Sequence edits in a nanobody against a bacterial YlxR domain-containing protein

Target, YlxR domain-containing protein: MALPNWYRRCIGCGEGRDKRKMLRIVKNKGQAPELDLQQKKPGRGAYVCPNSQCVMLARKKRGLERSFRCSVDDQIYEKLIQQVSAVENRKS

Starting nanobody (numbered sequentially along the chain): EVQLVESGGGLVQAGGSLRLFCAASGFTSSRYVMAWLRQAPGKRREWVALIGHLGRAHYADSVKDRFTISRDNAKNTVSLQMNSLKPEDTAIYFCARARGLRVDLWGQGTQVTVSS

Co-folded model of the target and the binder:
Amino acid sequence: MALPNWYRRCIGCGEGRDKRKMLRIVKNKGQAPELDLQQKKPGRGAYVCPNSQCVMLARKKRGLERSFRCSVDDQIYEKLIQQVSAVENRKS
Amino acid sequence: EVQLVESGGGLVQAGGSLRLFCAASGFTSSRYVMAWLRQAPGKRREWVALIGHLGRAHYADSVKDRFTISRDNAKNTVSLQMNSLKPEDTAIYFCARARGLRVDLWGQGTQVTVSS
């Protein structure tokens, strides 16, 4: 029996969350992985908690490479780090 | 050796409370997603609550704010506190372990009956 359809595990910490509260990276055949902020792009998704700790852990563990089973340009991890760092620094 | 054993089920009047326990043996439950599911007579088994290995809890909309899942790592147990029970909560409740997005281990279940 499968867990709820909205449940996804973070490729960093492994903790499960509602996928709508996570950052999605999408991979399509023959294309580089890309950030999917609206979660509307077709393709295979990988999810990470929207915080620096989880993004850095995903990078260290090569979480995108493991999830997509292909090599991944480090530029996507840098984009993820930038995305979460801006949000965390704006916390009131 | 590897098993889940539920307890704490019984008969309770509507509006009442009940606490279910799930004892894990043969593995460390805190390394897994643990869940409670239930099956009412003539219905499909549905998920109720789950708790991640970092302790984050999630609930089905039908039980949100009434049920609380918790984990006691020292005792290797998971529990489900059920408050404000309704007759619709009548079901066999199952403790489950998940690997990835799939349940790979079930308990035998414990009956909860809520009378009006």

All structures and changes in binding described here were computed predictions, not measurements.

1. The first candidate carried R102Y, exchanging a positive charge for an aromatic ring in the binder's CDR3 loop. The starting design, which served as the running best, could not be placed reliably on the target, so R102 had no assignable contacts. Predicted binding was essentially unaffected by the edit, and it was not kept. The variant's position on the target was also uncertain.

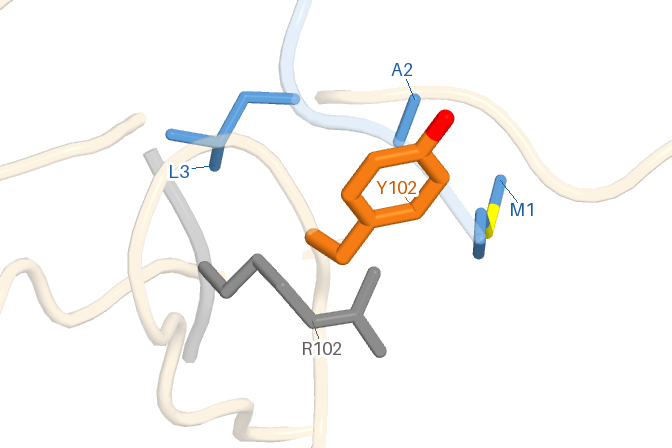
Close-up of R102Y, with the old side chain in gray, the new one in orange and target residues M1, A2 and L3 in blue. Only one of the repeated predictions is pictured each time, with dashes for its possible hydrogen bonds; only those that persist from model to model count as bonds in the text.

2. L50G removed a hydrophobic side chain, whose partners were unknown, from the start of the binder's CDR2. Given this edit, binding was expected to be diminished relative to the running best, and leucine stayed. No dependable complex emerged, although glycine may have cost the binder both nonpolar surface and backbone rigidity.

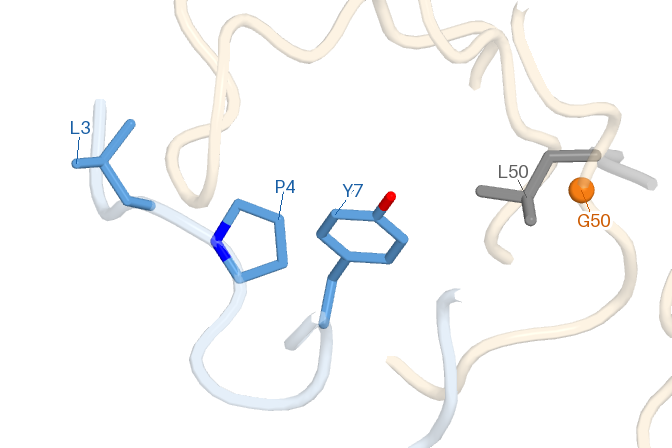
The L50G site with target residues L3, P4 and Y7.

3. H53S replaced a CDR2 histidine of undetermined contacts with a smaller polar residue. Set against the running best, the variant was predicted to be a roughly equivalent binder and was not adopted. Its placement remained unresolved, but the result suggested that the imidazole ring offered little that serine could not.

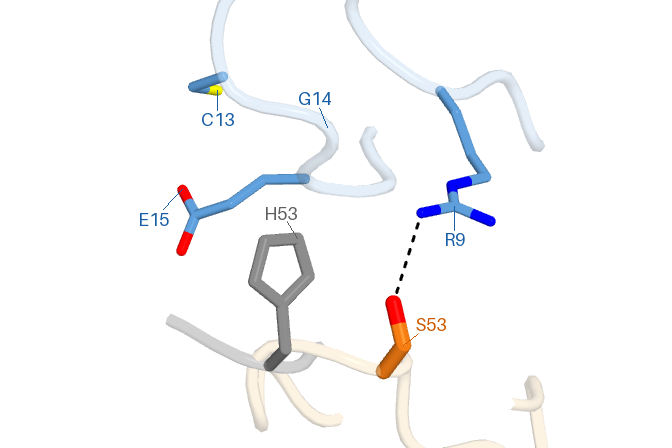
The H53S site with target residues R9, C13, G14 and E15.

4. L54P put proline at the next CDR2 position, where the leucine's partners were likewise undefined. Modelled with the target, the variant was seemingly a weaker binder than the running best and was set aside. No contacts could be trusted. Proline lacks a backbone NH and offers less reach than leucine, and either difference might have mattered.

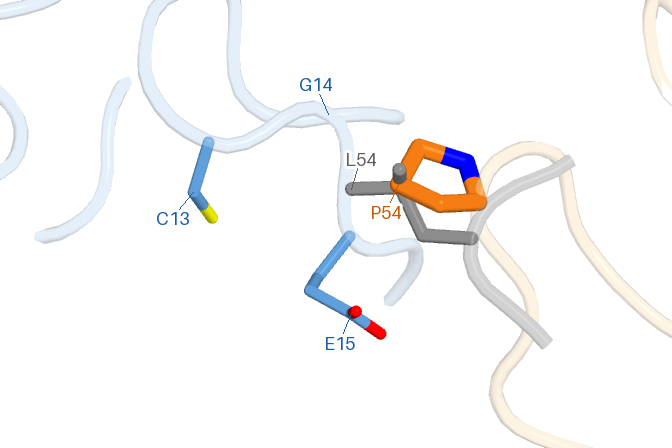
L54P with target residues C13, G14 and E15, the previous binder superimposed on the new pose.

5. H58E/A98W introduced a negative charge into CDR2 and a bulky indole into CDR3. Neither original residue had established contacts. With this pair, the binder was predicted to hold the target less avidly than the running best did, and both edits were dropped. The complex stayed ill-defined, and the effects of charge and bulk could not be separated.

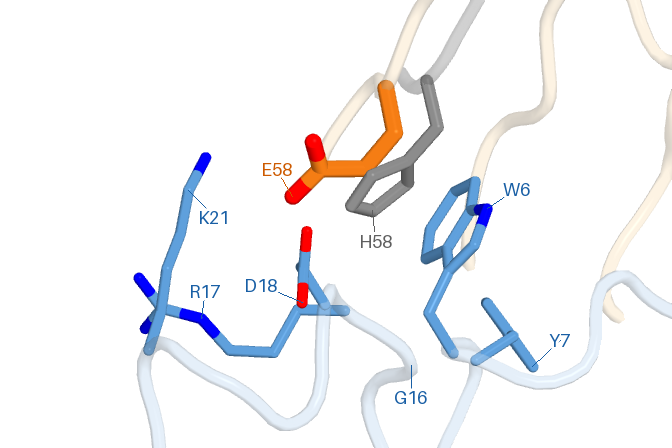
The H58E site with target residues W6, Y7, G16, R17, D18 and K21.

6. M34L exchanged one hydrophobic residue for another in CDR1, where no target partner had been assigned to the methionine. Predicted affinity showed no real departure from the running best, which was retained. L34 made no persistent contact with the target. This position usually faces the nanobody core, where such a conservative exchange was plausibly tolerated.

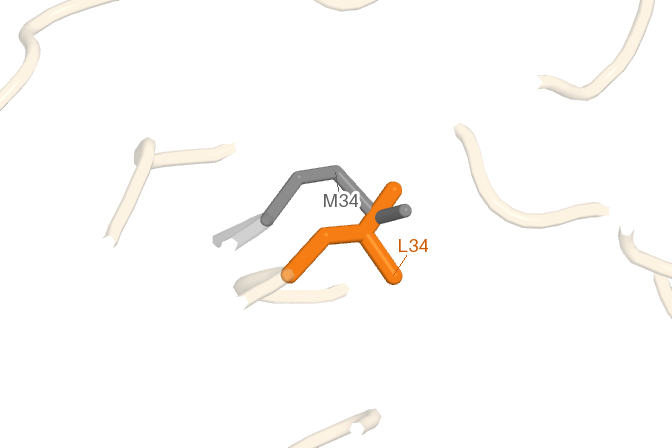
The M34L site, with no target residue near enough to be drawn.

7. G52N added a polar side chain to a CDR2 glycine whose position relative to the target was unknown. Computed binding was diminished by the edit, so the running best stood. The variant gave no reliable contacts to explain this, though glycine may have suited a spot with little room for a side chain.

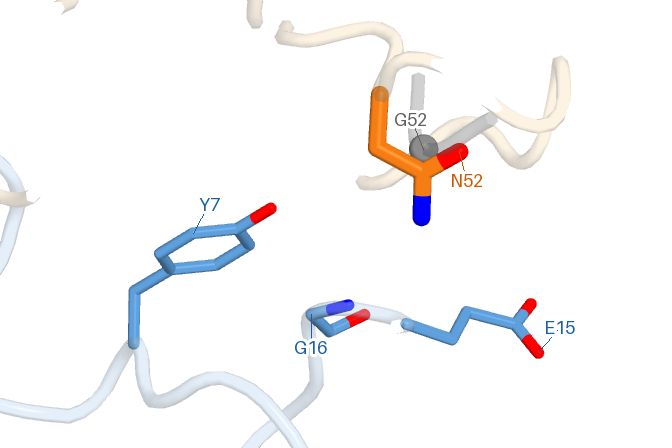
The G52N site with target residues Y7, E15 and G16.

8. H53M/R56P placed a flexible nonpolar residue and a proline in CDR2, at positions with no defined partners. Given these edits, binding was expected to fall below that of the running best, and neither was kept. The binding geometry was again uncertain. Methionine, the loss of arginine or the new backbone constraint could each have been responsible.

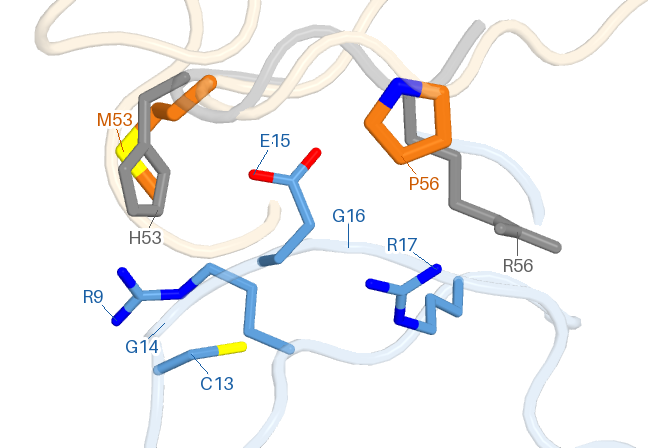
The H53M/R56P sites with target residues R9 and C13 to R17.

9. G52Y put a large aromatic residue in place of the CDR2 glycine, which still had no assignable contacts. Set against the running best, the variant was a weaker predicted binder and was discarded. It could not be positioned with confidence, but the declines with both asparagine and tyrosine were consistent with a need for glycine's small size or backbone freedom.

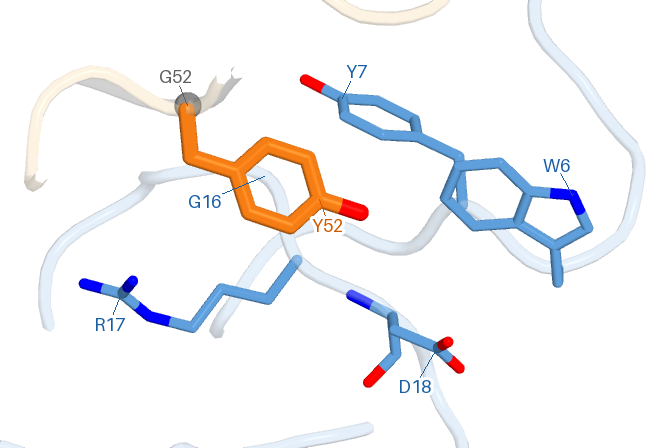
G52Y with target residues W6, Y7, G16, R17 and D18, the previous binder superimposed on the new pose.

10. G55N/A98H enlarged two small binder residues, in CDR2 and CDR3 respectively, whose contacts were unresolved. The modelled variant appeared to bind more weakly than the running best and was not carried forward. No trustworthy interface resulted. As in candidate 5, crowding at position 98 was a possible cause, but neither candidate tested that position alone.

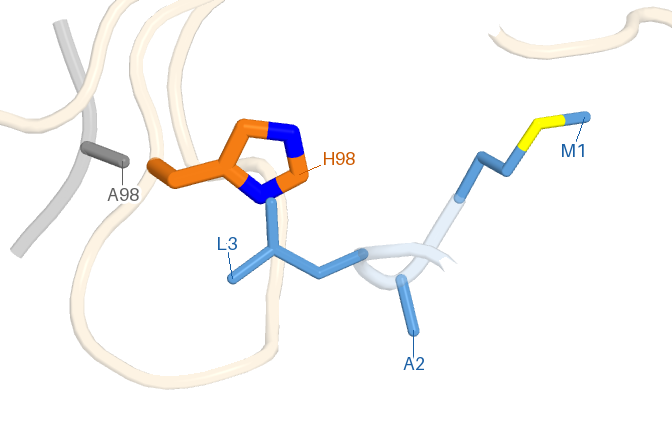
The A98H site with target residues M1, A2 and L3.

11. V33Y replaced a compact CDR1 side chain, of unknown contacts, with a longer aromatic one. With this edit, the predictions suggested less avid binding than for the running best, and valine stayed. The arrangement of the two proteins remained doubtful, so a poor fit of the larger ring was only a conjecture.

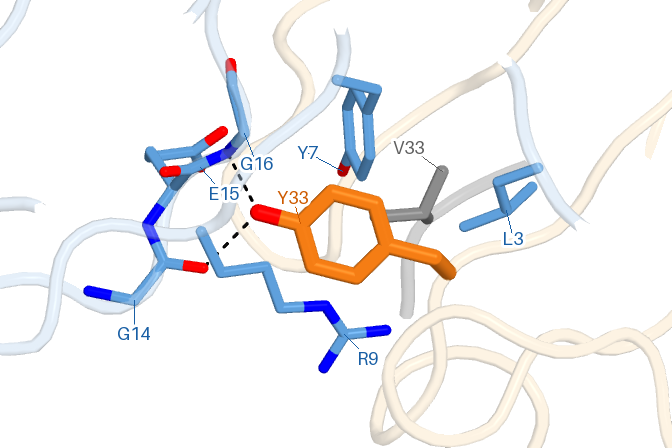
The V33Y site with target residues L3, Y7, R9 and G14 to G16.

12. V103F enlarged a hydrophobic CDR3 residue for which no partners had been established. Predicted affinity improved, and this candidate became the running best. The binder now took up a defined position, with F103 lying against target M1, A2 and L3 and forming a main-chain hydrogen bond with the backbone of M1. The broad ring probably gave the target's N-terminal segment a better nonpolar surface than valine had, helping the two backbones to pair.

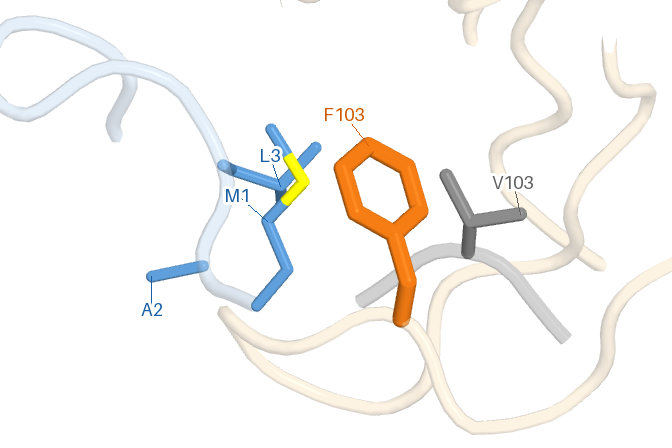
The V103F site with target residues M1, A2 and L3.

13. H58S shortened a CDR2 histidine that, in the running best, rested against target W6 and hydrogen-bonded to the backbone of target G16. Predicted binding was reduced by the edit, and histidine was retained. The variant could no longer be placed reliably. Serine was probably too short to reproduce either the ring contact or the hydrogen bond.

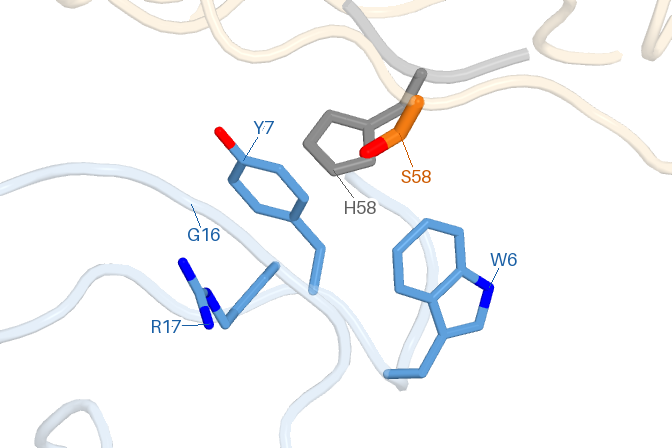
The H58S site with target residues W6, Y7, G16 and R17.

14. F103Y added a hydroxyl to the CDR3 residue that contacted target M1, A2 and L3 and paired with the M1 backbone. Given this edit, binding was expected to improve, and the variant became the running best. Y103 preserved all these interactions. Elsewhere, binder R102 gained contact with target A2, while binder L50 lost contact with target P4. The hydroxyl had no identified partner, and the contacts did not clearly explain the gain.

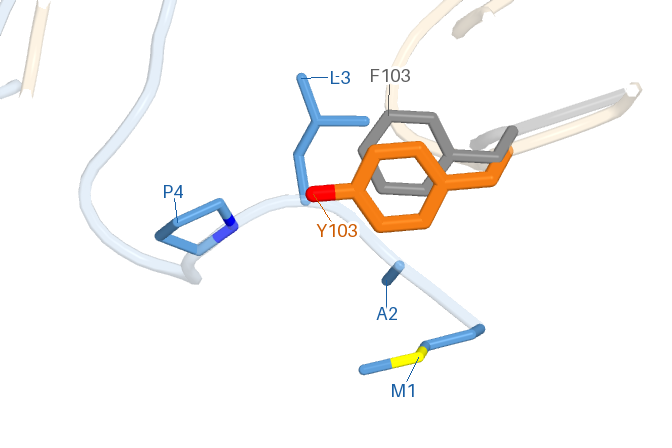
The F103Y site with target residues M1, A2, L3 and P4.

15. Y103R substituted a flexible, charged side chain for the tyrosine that lay along target M1 to L3 and bonded to the M1 backbone. Set against the running best, the variant was predicted to bind more weakly and was rejected. R103 made no lasting target contact. Binder L37 and R45 parted from target M1, and binder L101 lost its backbone hydrogen bond with target L3, although L37 now met target A2 and binder L50 met target P4. The aromatic ring had apparently helped to seat the whole N-terminal segment.

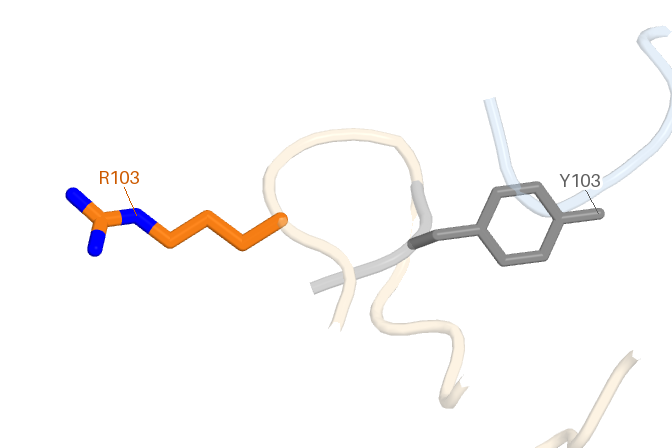
Y103R, with the previous binder superimposed on the new pose and no target residue near enough to be drawn.

16. G52N was made again, now in a running best where the CDR2 glycine only grazed target Y7. Modelled in the complex, the variant was seemingly a weaker binder, and glycine was kept. N52 hydrogen-bonded to the backbone of target G16, while target Y7 lost its contact with binder V33 and gained one with binder L101. The added side chain may have displaced Y7, at a cost that the new hydrogen bond did not repay.

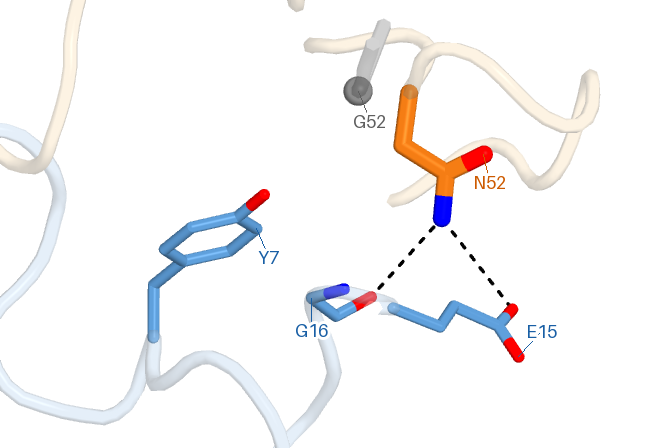
The G52N site with target residues Y7, E15 and G16.

17. H53P introduced proline in place of the CDR2 histidine that lay against target R9 and G14. With this edit, the binder was predicted to bind far more avidly, and it became the running best. P53 itself contacted only R9, but binder L54 gained contact with target C13 and a backbone hydrogen bond to target E15. Binder L50 also regained target P4, while binder R102 lost target A2. Proline probably held CDR2 in a shape that fitted the target strand around E15. Small size alone seemed an unlikely cause, since serine had made little difference, albeit in the starting design.

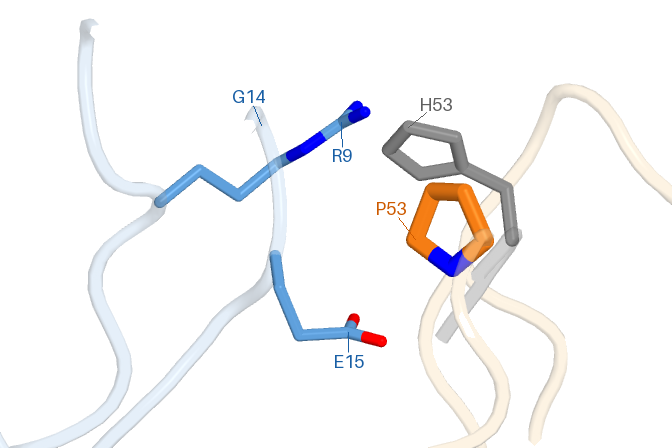
The H53P site with target residues R9, G14 and E15.

18. P53G exchanged that proline, which touched target R9, for the most flexible residue. Predicted affinity showed a large decline from the running best, and proline stayed. G53 merely brushed target E15, binder L54 lost target C13, and binder G55 lost its backbone hydrogen bond to E15. These losses at neighboring positions supported the inference that proline acted by organizing the loop.

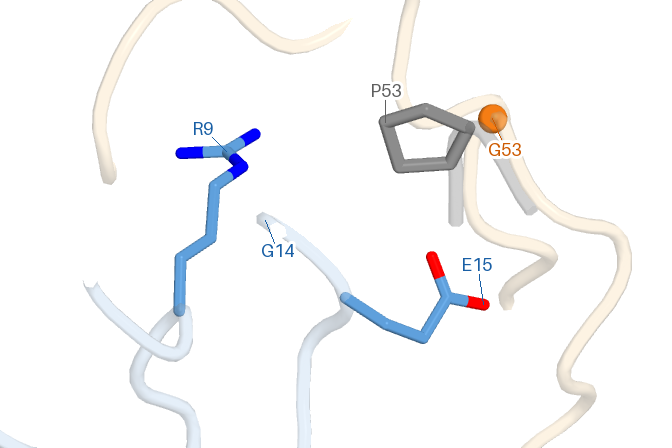
The P53G site with target residues R9, G14 and E15.

19. I51L/Y103F combined conservative edits in CDR2 and CDR3. Binder I51 had no sustained target contact, whereas Y103 lay against target M1 to L3 and paired with the M1 backbone. Computed binding was enhanced by the pair, and the candidate became the running best. L51 also lacked a regular partner, and F103 kept the tyrosine's interactions. Binder P53 gained contact with target E15, and binder H58 lost its hydrogen bond to target G16. Because tyrosine had earlier outperformed phenylalanine, an indirect effect of L51 on CDR2 was conceivable, but neither edit was isolated in this background.

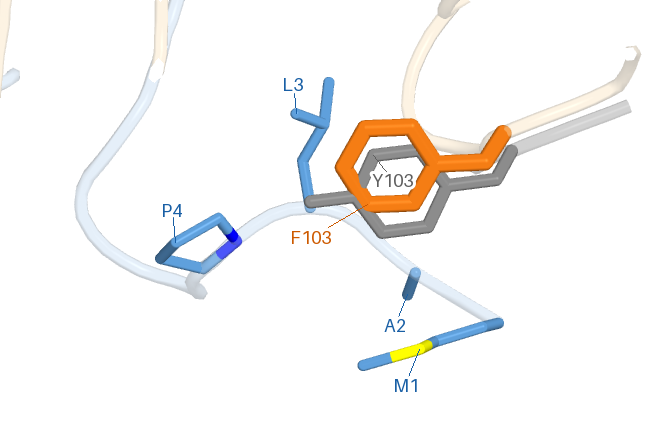
The Y103F site with target residues M1, A2, L3 and P4.

The best design overall was candidate 19, which differed from the start by I51L/H53P/V103F. It was predicted to bind far better than the starting nanobody, and its interface was modelled with confidence.

Final nanobody: EVQLVESGGGLVQAGGSLRLFCAASGFTSSRYVMAWLRQAPGKRREWVALLGPLGRAHYADSVKDRFTISRDNAKNTVSLQMNSLKPEDTAIYFCARARGLRFDLWGQGTQVTVSS

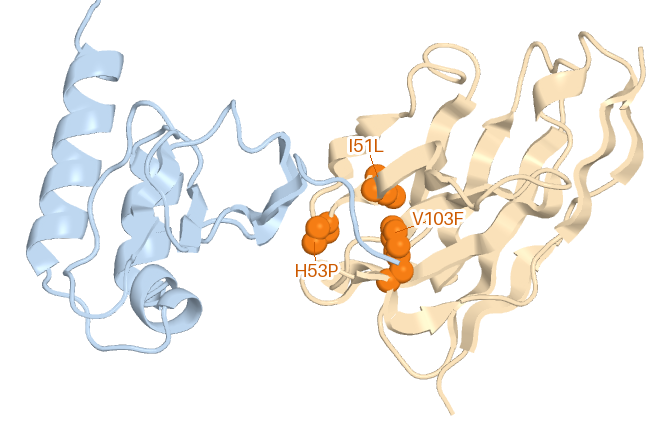
The final complex, with the target in pale blue, the binder in pale orange and the side chains of I51L/H53P/V103F as orange spheres.

The predictions favored a binder that held both the target's N-terminal segment and its strand around E15. The N-terminal segment was best served by an aromatic residue, phenylalanine or tyrosine, at binder position 103, with the backbones of binder residues 103 and 101 bonded to target M1 and L3. Binder R102 and framework residues L37, R45 and W106 surrounded target M1, and the small binder A98 met target L3. Further along, binder W47, L50, H58 and V33 shared the largely nonpolar patch of target P4, W6 and Y7.

At the strand, the predictions favored a CDR2 with glycine at position 52 and proline at 53. In this arrangement, binder L54, G55 and R56 made backbone hydrogen bonds to target E15, and L54 lay against target C13. Binder R56 also sat against the like-charged target R17, but it was never edited alone, so any cost remained unknown.

The edits to avoid, on these predictions, were arginine at binder position 103, glycine at 53 or 50, proline at 54, serine at 58, tyrosine at 33, and asparagine or tyrosine at 52. Larger residues at 98 were disfavored only in combination with other edits. Overall, the target appeared to reward aromatic packing at its N-terminus and a CDR2 backbone already shaped to meet its strand.